Recognition of a UspA domain by a 64-residue minibinder

The target was a UspA domain-containing protein from Eubacteriales: MKKRKVLIPIDGSEKSLESLKYLKEYYSPEKVEIILLHVREIVFIDGMSVSDELRDAELIGKRILDKASSLIEEYDCKCEFLFGYAADEILNYAEENDIDVIVMAKNTQKKFVALVGSVTAHVAKKTKCTLVIVPEV

The starting binder was: GMTEREEVVDLMMEILEKHGVETFRELYEKLREAYPDADKIVKPIPFKANGGVVLIIPPDEDDQ

Structure prediction before any mutation:
Amino acid sequence: MKKRKVLIPIDGSEKSLESLKYLKEYYSPEKVEIILLHVREIVFIDGMSVSDELRDAELIGKRILDKASSLIEEYDCKCEFLFGYAADEILNYAEENDIDVIVMAKNTQKKFVALVGSVTAHVAKKTKCTLVIVPEV
Amino acid sequence: GMTEREEVVDLMMEILEKHGVETFRELYEKLREAYPDADKIVKPIPFKANGGVVLIIPPDEDDQ
Repeated sequence: MKKRKVLIPIDGSEKSLESLKYLKEYYSPEKVEIILLHVREIVFIDGMSVSDELRDAELIGKRILDKASSLIEEYDCKCEFLFGYAADEILNYAEENDIDVIVMAKNTQKKFVALVGSVTAHVAKKTKCTLVIVPEV
Repeated sequence: GMTEREEVVDLMMEILEKHGVETFRELYEKLREAYPDADKIVKPIPFKANGGVVLIIPPDEDDQ
């Protein structure tokens, strides 16, 4: 039996962890393969050491993904870390990896609400697979 | 300009920001008032007594 592939972007906020609640409510561990994805945007500044910033970003990303995966230990789970713009990387990953469903919280970062819209809104506009948006309770 | 799908998504997100999710009927009614075919793009799904999710239905390739 082929498991459904479920992509769950995690940004480190408590709101993004609401997606894991939906997973546990609606998907039996034997029915799904979970991919937890953290995307980090790096801005280069002249003269800065790129390797140290990349290493720090990867360490932070690993901690975020480890925390999230520890909440769903009963699931077949793979953790992925990418650099880039979150919505673009989520969309590209889903298409390239034949993701069946993306599960996202309504808003994953508050500091860009007024200017950027949410990453979730961007994904919702462009997704080629089913997206589940988990609203705030 | 923006497509109808993009406009429906923007309105849905605005309603969720302003009202929360306690009234899926209200969300759906507001979307359909502005966009009669909104249910082809957005489907609110209640689960458990006080919660739910919003399903975004991807477009068919023929609708491009």

The site centred on a target strand running from Thr130 to Pro135. One neighbouring target helix presented Tyr22, Glu25 and Tyr26, and another presented Ala121, Ala124, Lys125 and Lys126. All structures and binding effects described here were inferred by computation, and none was observed experimentally.

In the starting model, the binder's second strand paired with the target strand through backbone hydrogen bonds to Leu131 and Ile133. Its first helix laid Val9 and Met13 against the target alanines, while its Glu6, Asp10 and Glu17 formed salt bridges with target Lys126, Lys125 and Lys106, respectively. Binder Phe47 rested against the two target tyrosines. Each candidate was made by mutating the template, meaning the best binder design at that point.

(1) With p.Phe24Leu, predicted binding stayed about level. Phe24, in the binder's second helix, had made no lasting contact, whereas leucine lay against target Lys106, Ile133, Val134 and Pro135. Binder Asn50 also reached Pro135. These additions brought no clear advantage, and the starting design remained the template.

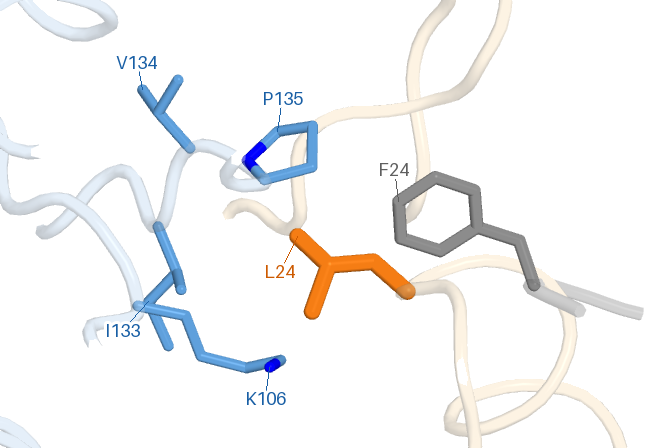
The p.Phe24Leu site, with the old binder laid onto the new pose, the old side chain gray, the new one orange, and target Lys106, Ile133, Val134 and Pro135 blue. Throughout, dashed lines are the polar contacts of just the one model drawn; the text follows the consensus of the predictions, so the two can differ.

(2) The mutation p.Glu22Met left the binder's modelled hold on the target tighter. The loop glutamate had lacked a regular partner, while methionine formed a backbone hydrogen bond to target Thr108. Binder Leu16 moved from target Lys106 to Thr108, which binder Phe24 also met. Since the new bond used the backbone, removing the charge may have helped the loop settle. This candidate became the template.

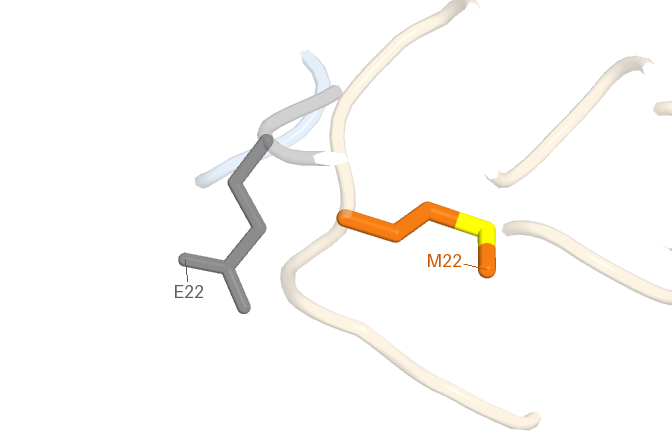
The p.Glu22Met site, with the old binder laid onto the new pose and no target residue near enough to draw.

(3) The p.Val53Pro variant was predicted to bind far worse. In the template model, Val53 of the binder's second strand only grazed target Pro135, although it had initially lain against target Tyr22, Val132 and Val134. With proline, the binder could not be placed reliably. Proline restricts the backbone and lacks an amide hydrogen, so it probably disturbed the strand. Valine was kept.

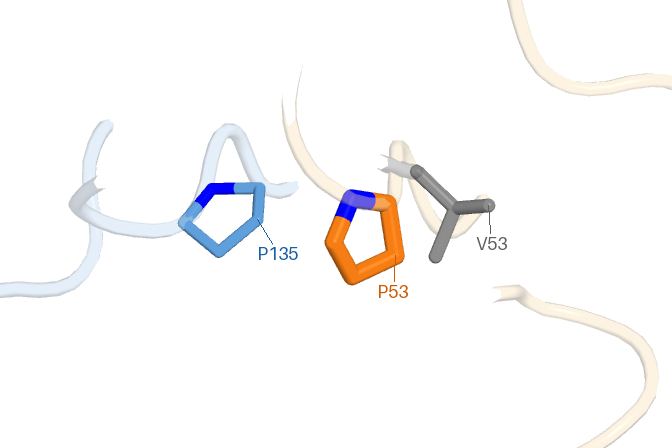
The p.Val53Pro mutation beside target Pro135.

(4) The upshot of p.Lys48Glu/p.Gly52Asp was that computed binding improved. Binder loop residue 48 kept its backbone hydrogen bond to target Glu25, with less packing against it in this comparison. In the second strand, aspartate reached target Pro135, where glycine had made no stable contact. Added negative charge may have suited a site rich in lysine, but no new salt bridge appeared, and neither mutation was tested alone. Both entered the template.

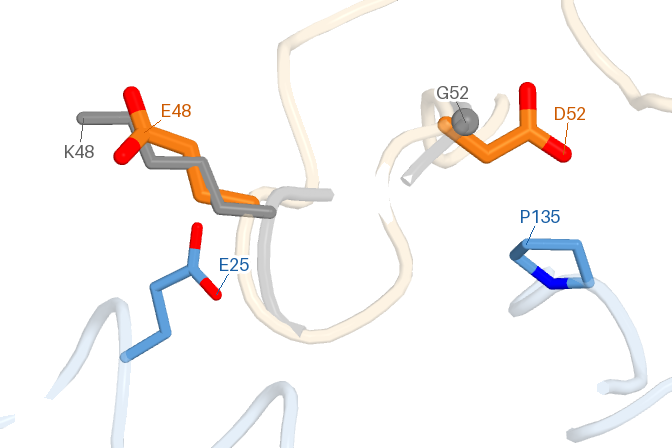
The p.Lys48Glu/p.Gly52Asp pair with target Glu25 and Pro135.

(5) The p.Ile45Gln change seemed to hurt predicted binding severely. Isoleucine in the binder's first strand had leaned on target Tyr26, and glutamine found no lasting partner. Binder Ala49 lost its backbone hydrogen bond to target Glu25, and binder Phe24 and Pro59 lost contact with target Val134 and Thr130, respectively. A new bond from binder Arg5 to the backbone of target Lys125 did not compensate. The tyrosine ring apparently favored a nonpolar neighbour, and isoleucine stayed.

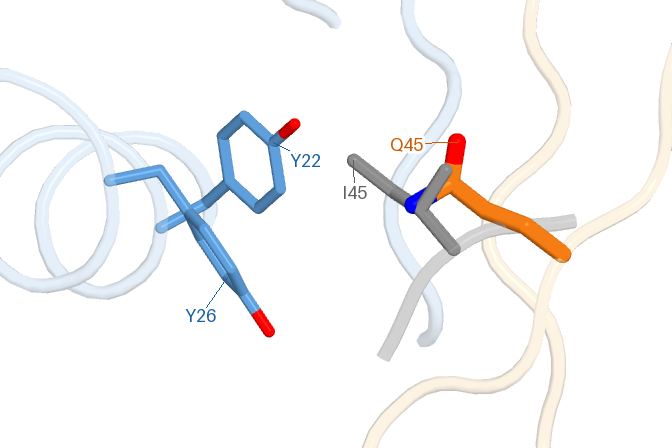
The p.Ile45Gln mutation beside target Tyr22 and Tyr26.

(6) With p.Phe24Trp/p.Phe47Lys, predicted binding fell sharply. In the template, binder Phe24 by now covered target Lys106, Ile133, Val134 and Pro135, while binder Phe47 met target Lys21, Tyr22, Val134 and Pro135. The candidate gave no trustworthy arrangement of the complex. Tryptophan may have crowded one patch, or lysine may have brought charge into the other, but the effects could not be separated. Neither mutation was retained.

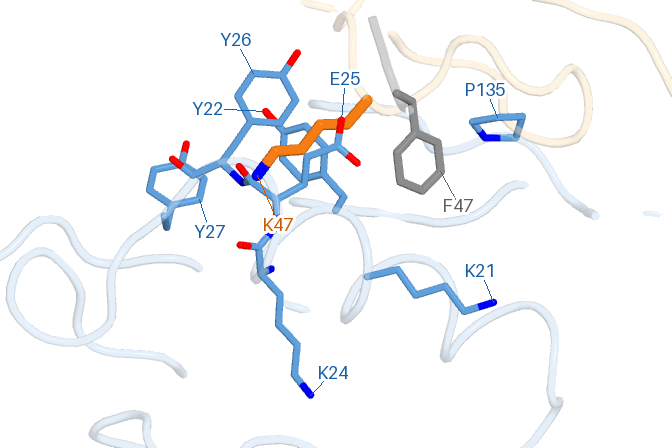
The p.Phe47Lys mutation, with the variant laid onto the earlier pose, among target residues including Lys21, Tyr22, Tyr26 and Pro135.

(7) The mutation p.Met13Leu left the modelled hold much looser. Methionine in the binder's first helix had rested on target Ala121, and with leucine no dependable placement emerged. Both side chains are hydrophobic, so shape was the likelier cause: flexible, unbranched methionine may have fitted where branched leucine could not. The template was unchanged.

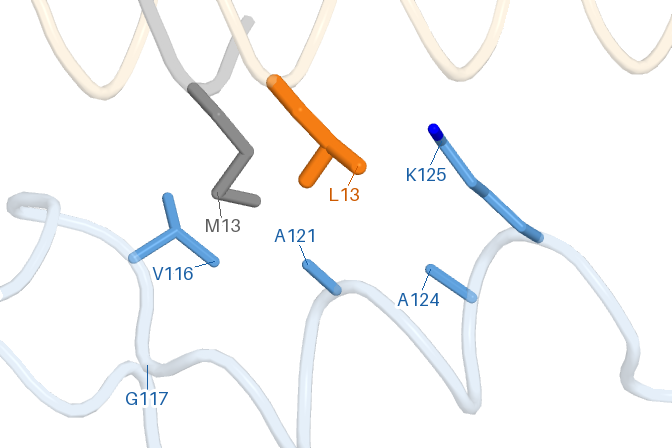
The p.Met13Leu mutation with target Val116, Gly117, Ala121, Ala124 and Lys125.

(8) The p.Glu17Phe/p.Phe47Tyr variant was predicted to bind worse. Binder helix position 17 had no persistent contact in either template or candidate. At binder position 47, tyrosine kept target Tyr22, Val134 and Pro135 but exchanged Lys21 for Tyr26 and Val137. Binder Val54 gained Pro135, yet binder Ile45 lost target Tyr26, and binder Glu48 and Ala49 lost their backbone bonds to target Glu25. The added hydroxyl may have displaced this segment, although a contribution from position 17 could not be excluded. Both mutations were dropped.

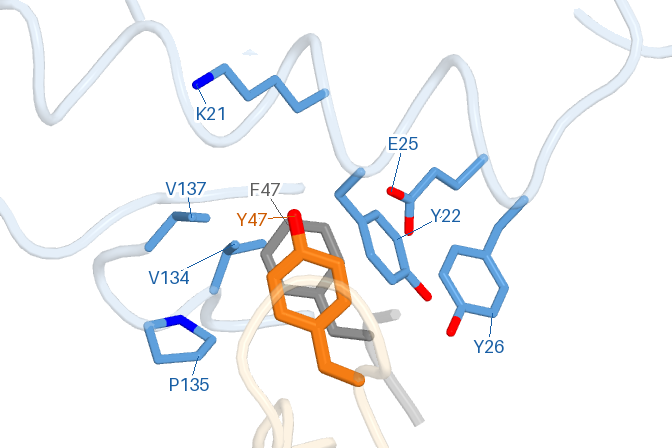
The p.Phe47Tyr mutation among target residues including Tyr22, Glu25, Tyr26, Pro135 and Val137.

(9) The result for p.Ile57Leu was a steep deterioration in computed binding. Binder Ile57 had touched target Ala124 and Leu131 and paired with the Leu131 backbone, a role held by binder Ile56 in the starting model. The leucine candidate could not be positioned with confidence, so its contacts offered no explanation. Isoleucine was kept.

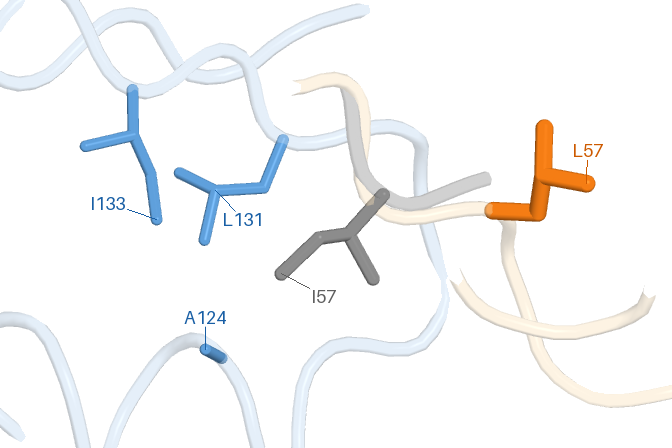
The p.Ile57Leu mutation with target Ala124, Leu131 and Ile133.

(10) The p.Val53Ala change appeared to weaken predicted binding. Both residues merely brushed target Pro135, so contacts did not account for the loss. Valine favors strand geometry more than either alanine or proline does, which suggested that it supported the binder's own structure. It remained in the template.

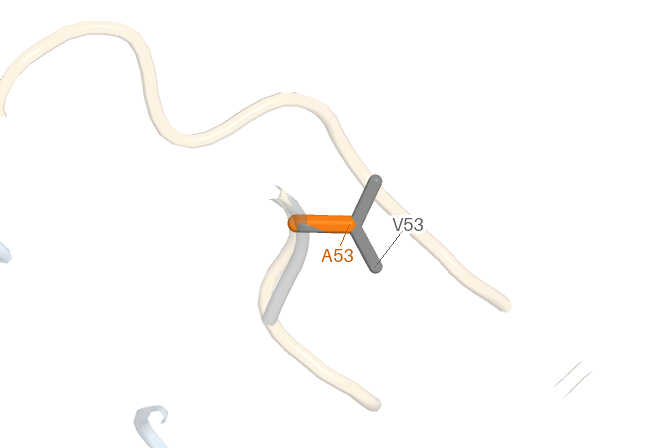
The p.Val53Ala site, with no target residue near enough to draw.

(11) With p.Leu55Val, expected binding dropped a long way. Leu55, in the binder's second strand, had paired through its backbone with target Ile133, and the candidate had no well-defined position on the target. Valine can make the same backbone bond and generally suits strands, so the loss may have reflected a need for leucine's reach or shape. The mutation was set aside.

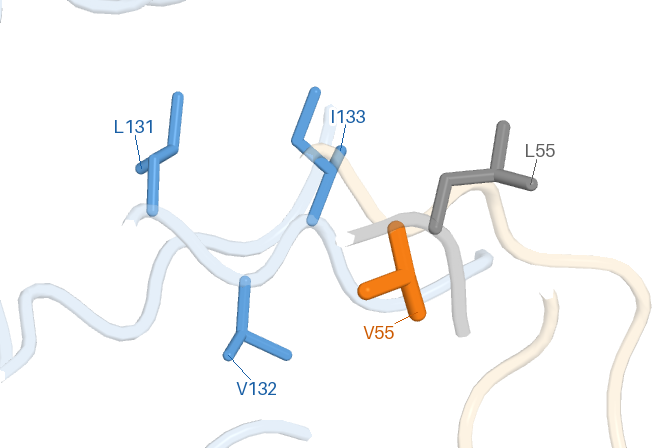
The p.Leu55Val variant laid onto the earlier pose, with target Leu131, Val132 and Ile133.

(12) The mutation p.Pro58Glu left the computed hold tighter. This binder loop position only skimmed target Thr130, before and after. Elsewhere, binder Arg5 traded a bond to the target Ala124 backbone and packing against Lys125 for bonds to the backbones of Lys125 and Thr127. Binder Ile57 lost its packing against target Leu131 but kept the backbone pairing. Removing proline may have freed the end of the strand to adjust. This candidate became the template.

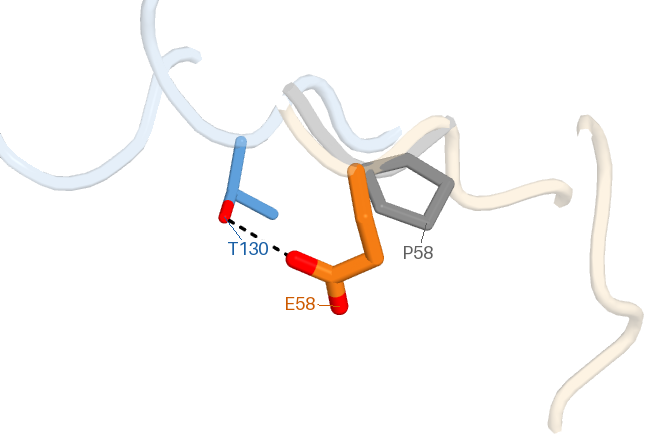
The p.Pro58Glu mutation beside target Thr130.

(13) The p.Phe24Asn/p.Asn50Ala variant was predicted to bind about as well as the template. Binder Asn24 still touched target Lys106 and Pro135, and replaced the ring's other contacts with hydrogen bonds to Lys106 and the Ile133 backbone. Binder loop position 50 remained peripheral. Binder Met22 gained a backbone bond to target Lys106, binder Glu58 settled against target Thr130, and binder Phe47 exchanged target Val134 for Glu25. Polar bonds may have offset the lost nonpolar contact. Neither mutation was adopted.

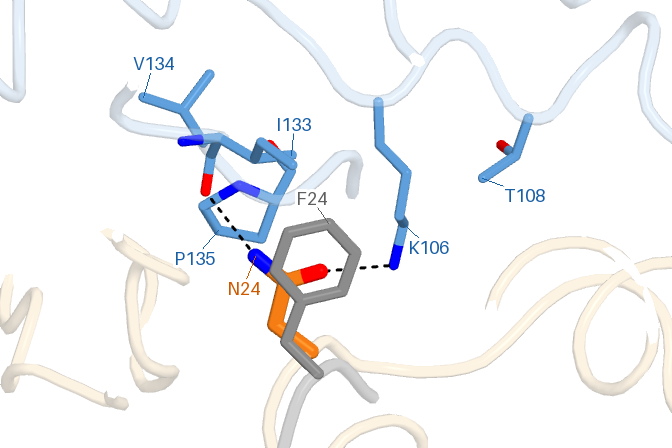
The p.Phe24Asn mutation with target Lys106, Thr108, Ile133, Val134 and Pro135.

(14) The p.Phe24Glu change seemed to damage modelled binding badly. Glutamate kept none of the ring's contacts with target Lys106, Ile133, Val134 and Pro135. Binder Phe47 also lost Val134, although binder Ile57 regained packing against target Leu131. Since leucine and asparagine had been tolerated in other candidates, the likely difficulty was burying a negative charge on a largely nonpolar patch, even beside a lysine. Phenylalanine stayed.

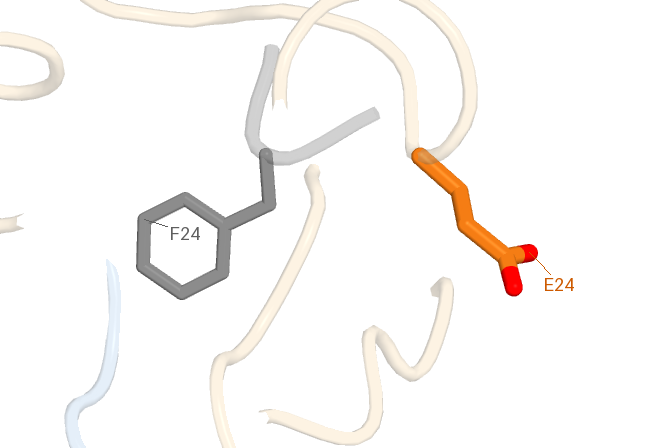
The p.Phe24Glu site, with the old binder laid onto the new pose and no target residue close enough to show.

(15) For p.Asp52Arg, the verdict was a large decline in predicted binding. Aspartate in the binder's second strand had lain against target Pro135, whereas arginine yielded no reliable model of the complex. Either the greater bulk or the reversed charge could have been responsible, given that small, neutral glycine had been accommodated earlier. Aspartate was retained.

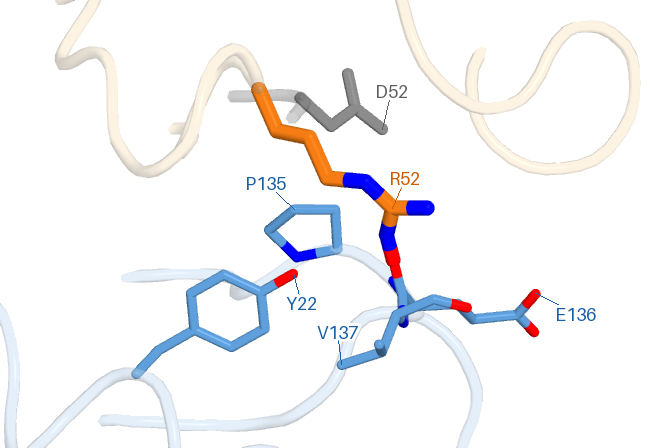
The p.Asp52Arg mutation with target Tyr22, Pro135, Glu136 and Val137.

(16) The mutation p.Ile57Leu, now made on the template carrying Glu58, left the modelled hold about as it was. Leucine preserved the backbone pairing with target Leu131, while its side chain met Ile133 in place of Ala124. Binder Arg5 switched from the backbones of target Lys125 and Thr127 to that of Ala124, and binder Glu58 closed on target Thr130. The contrast with candidate 9 suggested that replacing the adjacent proline had made the strand more tolerant, though variability in the prediction was also possible. The template kept isoleucine.

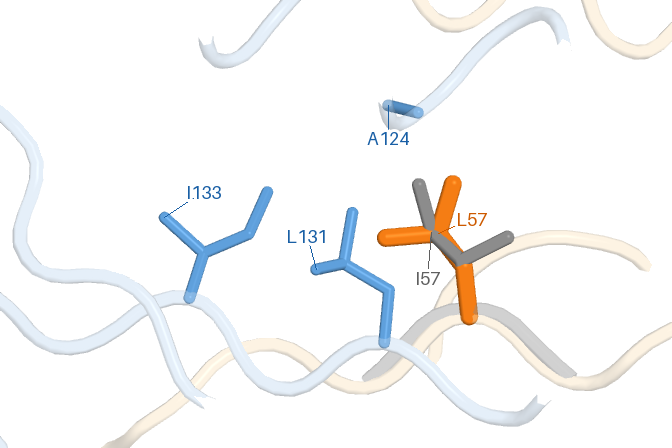
The p.Ile57Leu mutation alongside target Ala124, Leu131 and Ile133.

(17) The p.Arg5Lys/p.Met22Val change seemed to do little to predicted binding. Lysine in the binder's first helix kept the bond to the target Thr127 backbone, but rested against Lys125 without arginine's hydrogen bond. Binder Met22 no longer had a consistent contact, and valine only brushed target Thr108. Binder Ile57 lost target Ala124. The result fitted the idea that removing glutamate at position 22 had mattered more than introducing methionine. Neither mutation was carried forward.

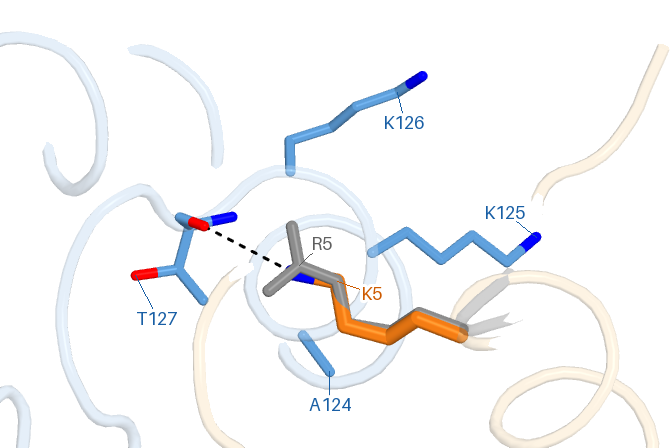
The p.Arg5Lys mutation with target Ala124, Lys125, Lys126 and Thr127.

The best design overall was candidate 12, which carried p.Glu22Met/p.Lys48Glu/p.Gly52Asp/p.Pro58Glu and was predicted to bind far better than the starting binder, with a confidently modelled interface.

Its sequence was: GMTEREEVVDLMMEILEKHGVMTFRELYEKLREAYPDADKIVKPIPFEANGDVVLIIEPDEDDQ

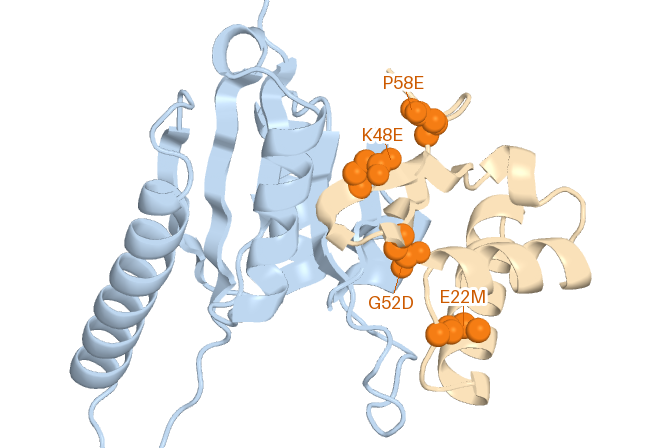
The whole final complex, with the target pale blue, the binder pale orange and the side chains that differ from the start as orange spheres.

The predictions favored a binder that paired with the target strand and covered the surfaces on both sides of it. Binder Leu55 and Ile57 supplied the backbone bonds to target Ile133 and Leu131, with nonpolar Val54 and Ile56 against target Val132. On one side, the models favored hydrophobic Ile45 and Phe47 of the binder against target Tyr26 and Tyr22, with the following loop bonded through its backbone to target Glu25. On the other, binder Val9 and flexible Met13 covered target Ala121, acidic Glu6 and Asp10 met target Lys126 and Lys125, and basic Arg5 reached the target backbone. Binder position 24 accepted phenylalanine, leucine or asparagine, all uncharged.

The predicted gains came at the margins of this core, from a nonpolar residue at binder position 22, acidic residues introduced together at 48 and 52, and glutamate in place of proline at 58. The predictions argued against glutamate at 24, glutamine at 45, arginine at 52, and proline or alanine at 53. They also disfavored replacing Phe47, though only in paired mutations. Even conservative exchanges were costly in the models at 13 and 55, and on one template at 57, so side-chain shape appeared to matter alongside hydrophobicity.